The target is an ArsC family reductase from Gammaproteobacteria.

Target sequence: MITVYGIKNCDTIKKARRWLEAHGIDYRFHDYRADGIDAALLNTFIAESGWQPLLNTRGTTWRKLDEATRNGITDAASAAALMTEMPAIIKRPLLCATGKPMLLGFSESSYQQFFDEV

Starting nanobody, numbered sequentially along the chain: QVQLVESGGGLVQAGGSLRLSCAASGRIVGPYTMGWYRQAPGKQRELVAAINSSGRTKYGDFVKGRFTISRGNAKNTVYLQMNSLSVEDTAVYYCAASGLVPYERNPGRKYWGDYWGQGTQVTVSS

Co-folded model of the target and the binder:
């Protein structure tokens, strides 16, 4: 099973989905806002990649947090709590295939490498 | 229908070597990554080694140069040479294959296929 996780109206999500469709690859899209996000899903992501790479610290959601909140994100538990409350802060897309490490973000070269690489 | 069949497991003394084999019994279509995972009691399944169709390899951190994965002359066979075994290597070793599989009736479309063997026990005695 191939799953793309993210938020439907994001440009990088649209690019990732177009790439998969152009290559004839079947996938499921999981929209955090429509389909939800829970602790089990987040714990799976964090166990695989760590919490720091999952935080989108370059986006407006992160920038709008007050300084005390940003400084309070210091471990997996605090990061997961923030991601649950504010799914837009999770780096997107996440590309998952059974038996492979997940891929954070989208580029044509990284997607091509993902399907060609071990 | 593809089945993966492992062989070569068994009991070995610490410091010893084993060679695991895995053969696919059927047609694997398209570029597949084949490899080995292991699971010890009370632990999560973890990557041991993988090799893709172009021969590129990846190893779990715990391998530290002790194991070597290779592909046989027949593309549907992989081997795992395990040297310098320790008690901590005791586990069930699973062969796996994964990749994009074209649909038979619509080969312009592909799905993610993954196949797993039944596992072979490796036991390392002190």
């Amino acid at each position: 099973m191939i799953t793309v996780y993210g938020i439907k109206n994001c440009d990088t999500i649209k690019k990732a989905r177009r790439w998969l469709e152009a290559h004839g690859i079947d996938y499921r899209f999981h929209d955090y806002r429509a389909d939800g996000i829970d602790a089990a899903l987040l714990n799976t992501f964090i166990a695989e990649s760590g919490w720091q790479p999952l935080l989108n610290t370059r986006g407006t959601t992160w920038r709008k947090l007050d300084e005390a909140t940003r400084n309070g994100i210091t471990d997996a538990a605090s990061a997961a709590a923030l991601m649950t409350e504010m799914p837009a802060i999770i780096k997107r897309p996440l590309l998952c295939a059974t038996g492979k490490p997940m891929l954070l973000g989208f580029s044509e070269s990284s997607y091509q490498q993902f399907f060609d690489e071990v | 229908q593809v089945q993966l069949v492992e062989s070569g497991g068994g009991l070995v003394q610490a410091g010893g070597s084993l060679r695991l084999s895995c053969a696919a019994s059927g047609r694997i279509v398209g570029p597949y990554t084949m490899g080995w995972y292991r699971q010890a009691p009370g632990k999560q399944r973890e990557l041991v080694a993988a090799i893709n169709s172009s021969g590129r390899t990846k190893y779990g951190d715990f391998v530290k140069g002790r194991f070597t994965i290779s592909r046989g002359n027949a593309k549907n066979t992989v081997y795992l040479q395990m040297n310098s075994l320790s008690v901590e290597d005791t586990a069930v070793y699973y062969c796996a294959a994964s990749g994009l599989v074209p649909y038979e009736r619509n080969p312009g479309r592909k799905y993610w296929g993954d196949y797993w063997g039944q596992g072979t026990q490796v036991t390392v005695s002190s």

All structures here are computed rather than measured, so every effect on binding is a prediction.

## Candidate 1: Asp114

In the binder's CDR3 loop, we change aspartate 114, which rests against target Thr98, to leucine. Predicted binding is essentially unchanged, and the starting sequence remains the working design. Leucine meets the same threonine, suggesting that this contact does not need a charge.

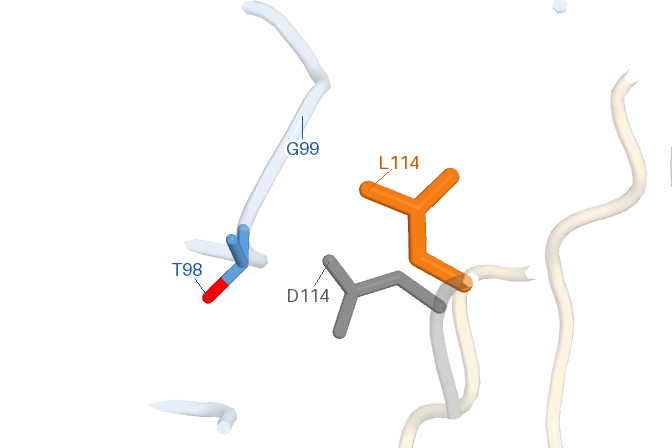
Aspartate 114 to leucine near target Thr98 and Gly99, with the old side chain gray, the new one orange and target residues blue. Throughout, dashed lines are the polar contacts of just the one model drawn; a bond that most other predictions lack is treated as absent in the text.

## Candidate 2: Tyr103

The substitution is tyrosine 103 to serine, at a CDR3 residue that lies against target Asp26 and hydrogen-bonds to it. The modelled interaction gets weaker. Serine makes no lasting contact, probably because it is too short, and a new hydrogen bond from binder Thr33 to the target's Glu117 backbone does not compensate.

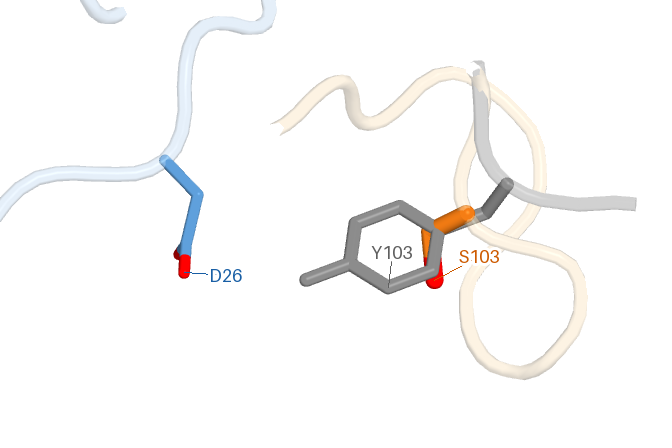
Tyrosine 103 to serine beside target Asp26.

## Candidate 3: Tyr103 and Lys110

Tyrosine 103 to arginine, again opposite target Asp26, comes with lysine 110 to leucine. Lys110, also in CDR3, hydrogen-bonds to the backbone of target His23 and pairs its own backbone with Gly24 and Asp26. This candidate is predicted to bind worse. Arginine forms a salt bridge with Asp26, while leucine keeps the backbone pairing but loses the His23 bond. Either substitution could be responsible.

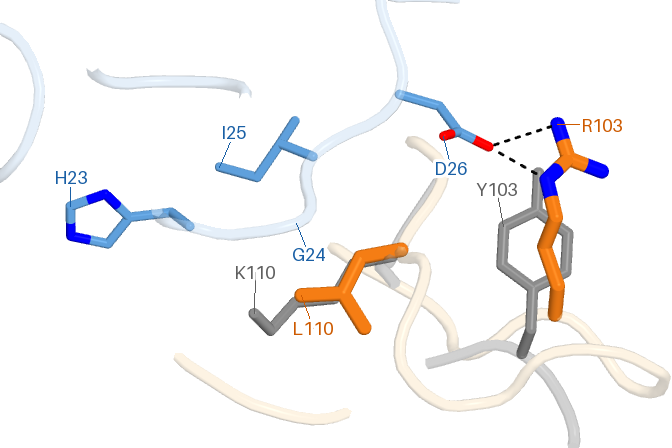
Lysine 110 to leucine and tyrosine 103 to arginine, with target His23 through Asp26.

## Candidate 4: Lys110 and Trp112

Lysine 110 to leucine, at the backbone pairing, now accompanies tryptophan 112 to leucine. This CDR3 tryptophan sits among target Met1, Ile2, Ala97, Lys100 and Phe115 and hydrogen-bonds to the Thr98 backbone. The pair is computed to be strongly unfavorable. No reliable binding arrangement emerges, so new contacts cannot be read. Losing the broad indole ring is a plausible cause, though it is not isolated here.

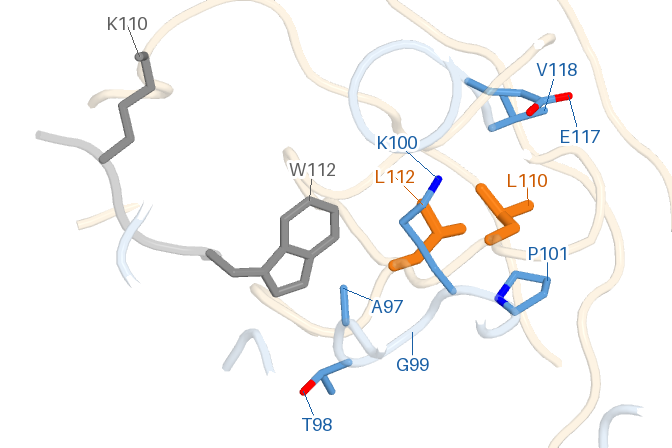
Tryptophan 112 to leucine and lysine 110 to leucine, overlaid on the earlier design's pose near target Ala97 through Pro101, Glu117 and Val118.

## Candidate 5: Trp112

Tryptophan 112 to phenylalanine alone puts a smaller aromatic ring into that largely nonpolar cluster. The substitution is expected to reduce affinity. Phenylalanine still reaches target Ile2, Ala97 and Lys100, but loses Met1, Phe115 and the Thr98 hydrogen bond. Both the indole's size and its NH donor probably matter.

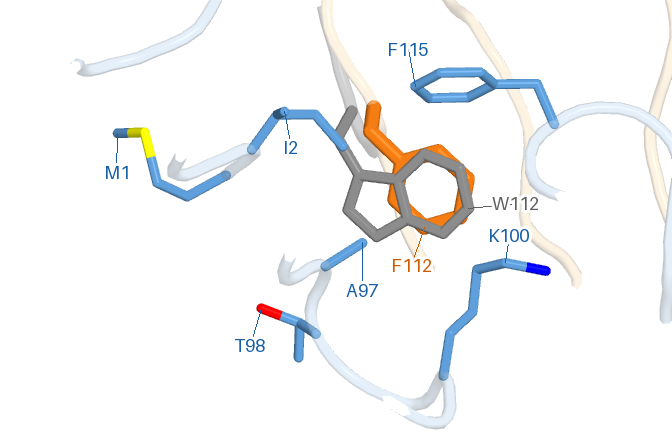
Tryptophan 112 to phenylalanine among target Met1, Ile2, Ala97, Thr98, Lys100 and Phe115.

## Candidate 6: Lys58 and Trp112

Here tryptophan 112 to tyrosine, in the same cluster, joins lysine 58 to isoleucine, at a CDR2 position touching target Val118. The result is inferior by the score. Isoleucine keeps the Val118 contact, while tyrosine loses the same partners as phenylalanine did. That resemblance points to position 112, although a cost at 58 cannot be excluded.

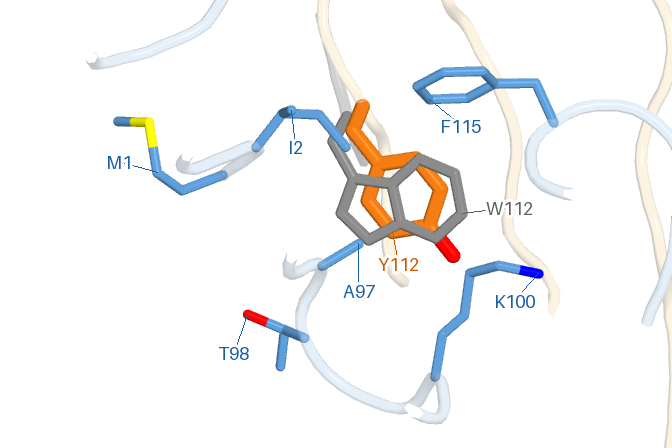
Tryptophan 112 to tyrosine among target Met1, Ile2, Ala97, Thr98, Lys100 and Phe115.

## Candidate 7: Arg109 and Tyr111

Two CDR3 residues change, arginine 109 to serine and tyrosine 111 to lysine. The arginine forms a salt bridge with target Asp26, which the tyrosine only grazes. The modelled interaction gets much weaker, and the nanobody can no longer be placed with confidence. Removing the salt bridge may be the cause, but the tyrosine could also be supporting the loop's shape.

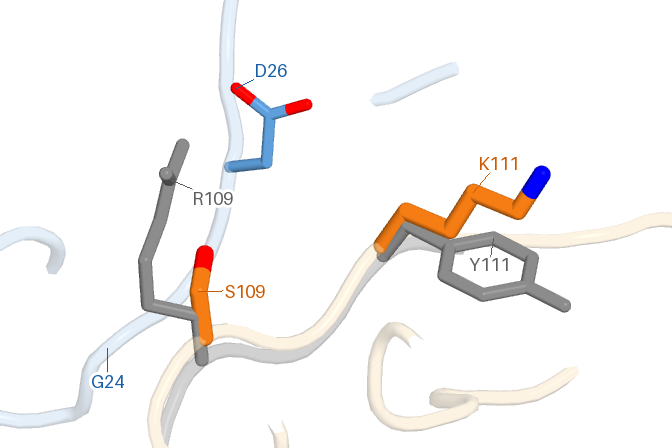
Arginine 109 to serine and tyrosine 111 to lysine, with target Gly24 and Asp26.

## Candidate 8: Ser98

Serine 98 to phenylalanine enlarges a CDR3 residue that has no stable contact with the target. This candidate is predicted to bind better and becomes the working design. The ring lies against target Thr98 and Gly99, while binder Thr33 loosens from target Val118. Glycine leaves its backbone exposed, so the gain likely comes from covering a surface that serine could not reach.

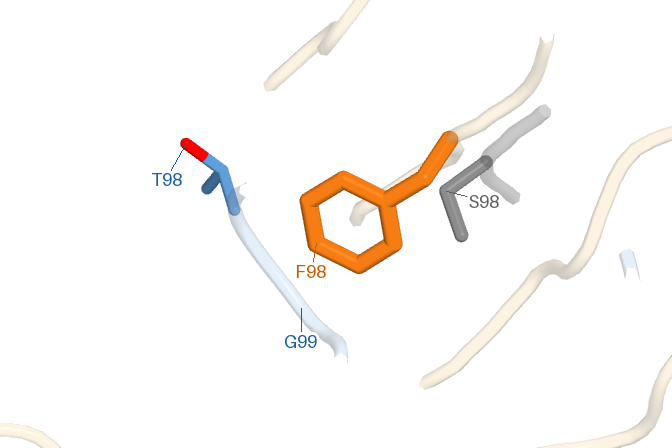
Serine 98 to phenylalanine beside target Thr98 and Gly99.

## Candidate 9: Tyr32 and Leu100

With binder Phe98 in place, we change tyrosine 32 to tryptophan in CDR1 and leucine 100 to tyrosine in CDR3. Tyr32 brushes target Val118, and Leu100 nestles against target Ile25 and Phe115. Together they are expected to reduce affinity greatly. Trp32 stays at the margin, while Tyr100 leaves Ile25, contacts Phe115 and Val118, and hydrogen-bonds to the Phe115 backbone. Leucine may fit this hydrophobic patch better, or the extra bulk at 32 may disturb the loops.

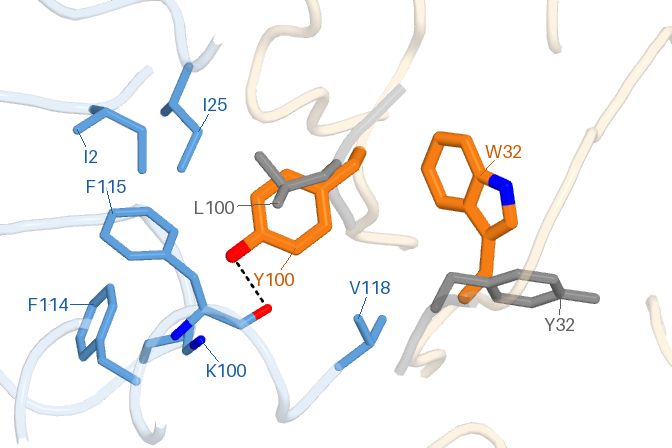
Leucine 100 to tyrosine and tyrosine 32 to tryptophan, with target Ile2, Ile25, Lys100, Phe114, Phe115 and Val118.

## Candidate 10: Thr33 and Lys110

Threonine 33 to isoleucine in CDR1 is paired with lysine 110 to leucine. Thr33 now only skims target Val118, and Lys110 bonds to the target backbone at His23, Gly24 and Asp26. The combination is computed to be favorable, and both substitutions join Phe98 in the working design.

Ile33 packs against target Lys100 and Val118. Leu110 gives up His23 but preserves the backbone pairing, which needs no lysine side chain. Binder Trp112 also gains packing against target Thr98 as Asp114 eases away. The added nonpolar contact at 33 is an attractive explanation, but neither substitution can be credited alone.

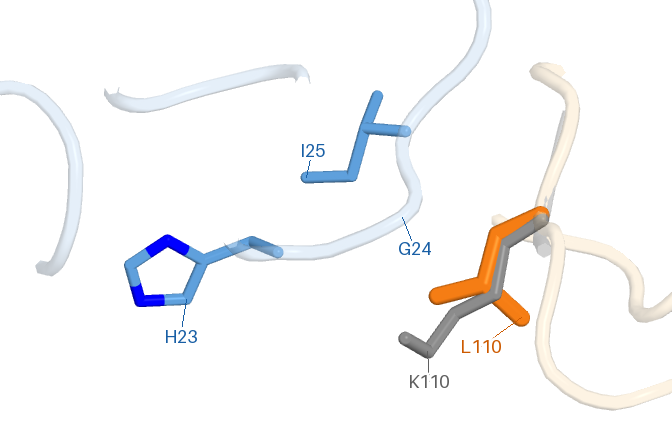
Lysine 110 to leucine beside target His23, Gly24 and Ile25.

## Candidate 11: Glu104 and Asp114

In CDR3, glutamate 104 to proline accompanies aspartate 114 to leucine. Glu104 has no persistent target partner, and Asp114 lightly touches target Thr98. The candidate is far inferior by the score. Proline makes no steady contact, and leucine settles against Thr98. Binder Ala50 and Lys58 gain contact with target Val118, but Ile33 leaves target Lys100, and the working design's hydrogen bonds from Ser53 to the Val118 backbone disappear. The nanobody seems to sit differently.

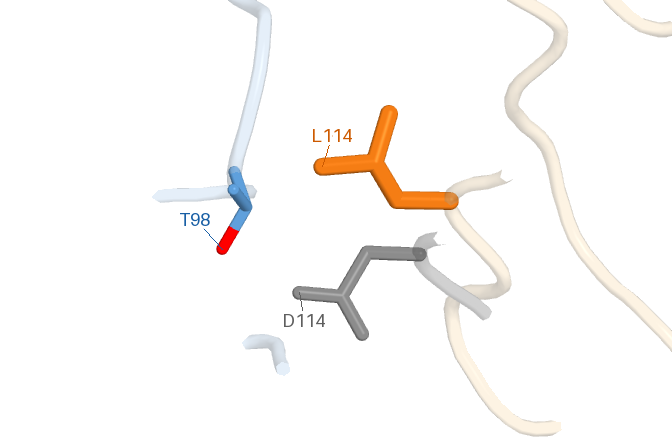
Aspartate 114 to leucine beside target Thr98.

## Candidate 12: Tyr32

Tyrosine 32 to arginine alters a binder residue with only a glancing contact to target Val118. The modelled interaction gets much weaker. Arginine finds no stable partner, binder Ser53 loses its bonds to Val118, and Trp112 trades packing against target Thr98 for Phe115. Since the tyrosine contributes little direct contact, it may act by positioning the neighboring loops.

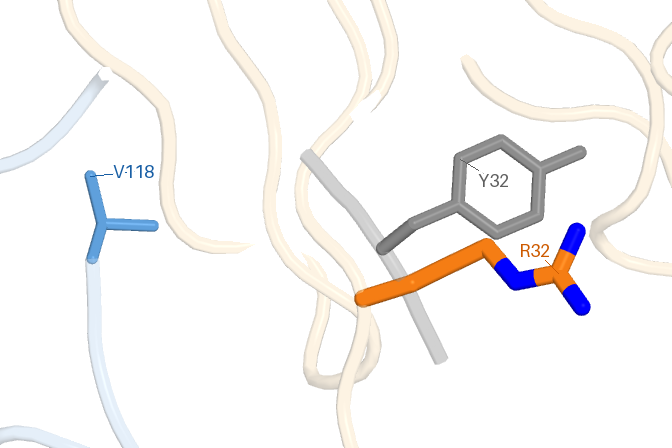
Tyrosine 32 to arginine near target Val118.

## Candidate 13: Tyr32 and Asp114

Tyrosine 32 to arginine and aspartate 114 to leucine are combined, at positions just within reach of target Val118 and Thr98, respectively. This candidate is predicted to bind far worse. Arg32 grazes target Asp116, and Leu114 rests on Thr98. Despite added packing elsewhere, the binder again loses its Ser53 bonds and Ile33's contact with target Lys100, which suggests that these are worth more than the contacts gained.

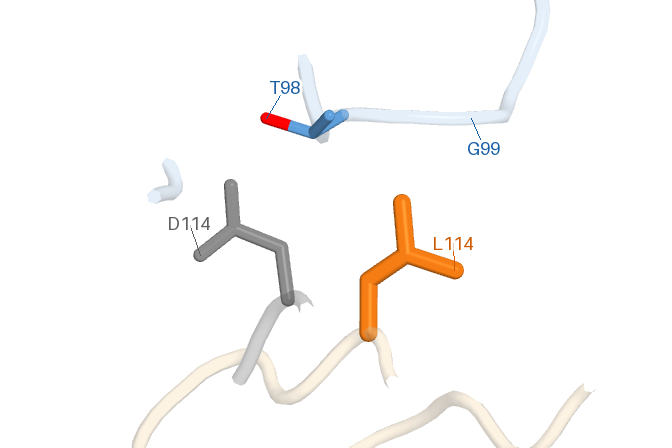
Aspartate 114 to leucine with target Thr98 and Gly99.

## Candidate 14: Tyr103 and Gly113

Tyrosine 103 to arginine replaces a partner of target Asp26, while glycine 113 to glutamate changes a CDR3 position without steady contact. Predicted binding is about the same, so the working design stays. Neither new residue holds on to the target, but binder Tyr111 now packs against Asp26, perhaps compensating. Binder Leu100 and Trp112 each lose some packing, so the contacts do not fully explain the tie.

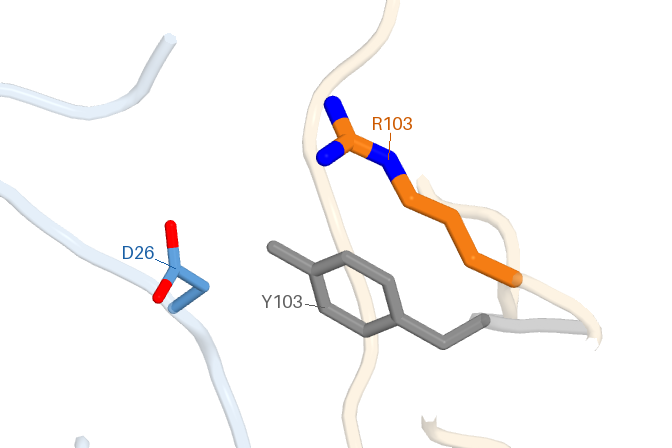
Tyrosine 103 to arginine near target Asp26.

## Candidate 15: Asp114

Aspartate 114 to leucine is made alone in the working design, where the aspartate skims target Thr98. It is computed to be strongly unfavorable. Leucine packs against Thr98 and other contacts form, but binder Ser53 again releases target Val118, and Ile33 loses target Lys100. The same substitution was neutral in the starting design, plausibly because that design did not have these contacts to lose.

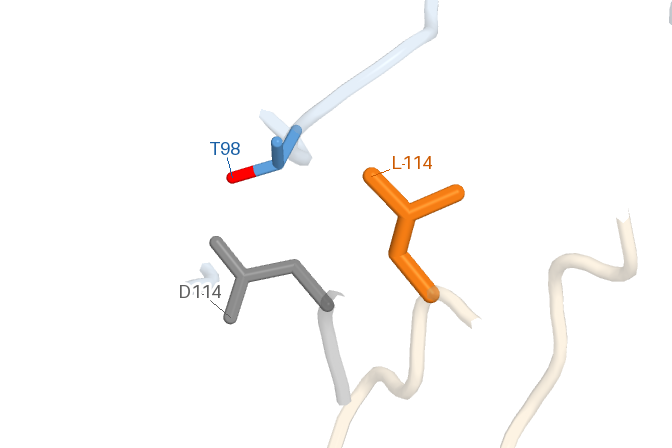
Aspartate 114 to leucine next to target Thr98.

## What this target wants

The best design overall is candidate 10, carrying threonine 33 to isoleucine, serine 98 to phenylalanine and lysine 110 to leucine. It is predicted to bind far better than the start, with moderate confidence in the modelled interface.

Final sequence: QVQLVESGGGLVQAGGSLRLSCAASGRIVGPYIMGWYRQAPGKQRELVAAINSSGRTKYGDFVKGRFTISRGNAKNTVYLQMNSLSVEDTAVYYCAAFGLVPYERNPGRLYWGDYWGQGTQVTVSS

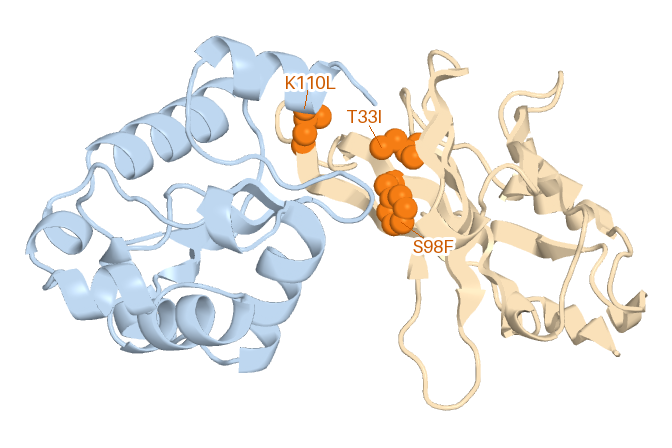
The whole final complex, with the target pale blue, the binder pale orange and side chains that differ from the start as orange spheres.

The predictions favor an interface carried mainly by CDR3. They prefer tryptophan at 112, spanning target Met1, Ile2, Ala97 and Lys100 while bonding to the Thr98 backbone, and phenylalanine at 98 over target Thr98 and Gly99. Leucine at 100, against target Ile25 and Phe115, and isoleucine at 33, against target Lys100 and Val118, also look suitable, though both were tested only in pairs.

Around target Asp26, the favored arrangement has a salt bridge from Arg109, a hydrogen bond from Tyr103 and backbone pairing from position 110, where leucine is accepted. Tyr103 proves replaceable in one combination. At the target's C-terminus, binder Arg56 pairs with Glu117, Pro31 and Asn52 flank Val118, and Ser53 holds its backbone.

The predictions argue against smaller residues at binder position 112, serine at 103, and replacing Arg109 and Tyr111 together. In the best design they also disfavor arginine at 32 and leucine at 114. Tyr32 and Asp114 hardly meet the target, yet either replacement costs the Ser53 hydrogen bonds and sharply lowers predicted binding.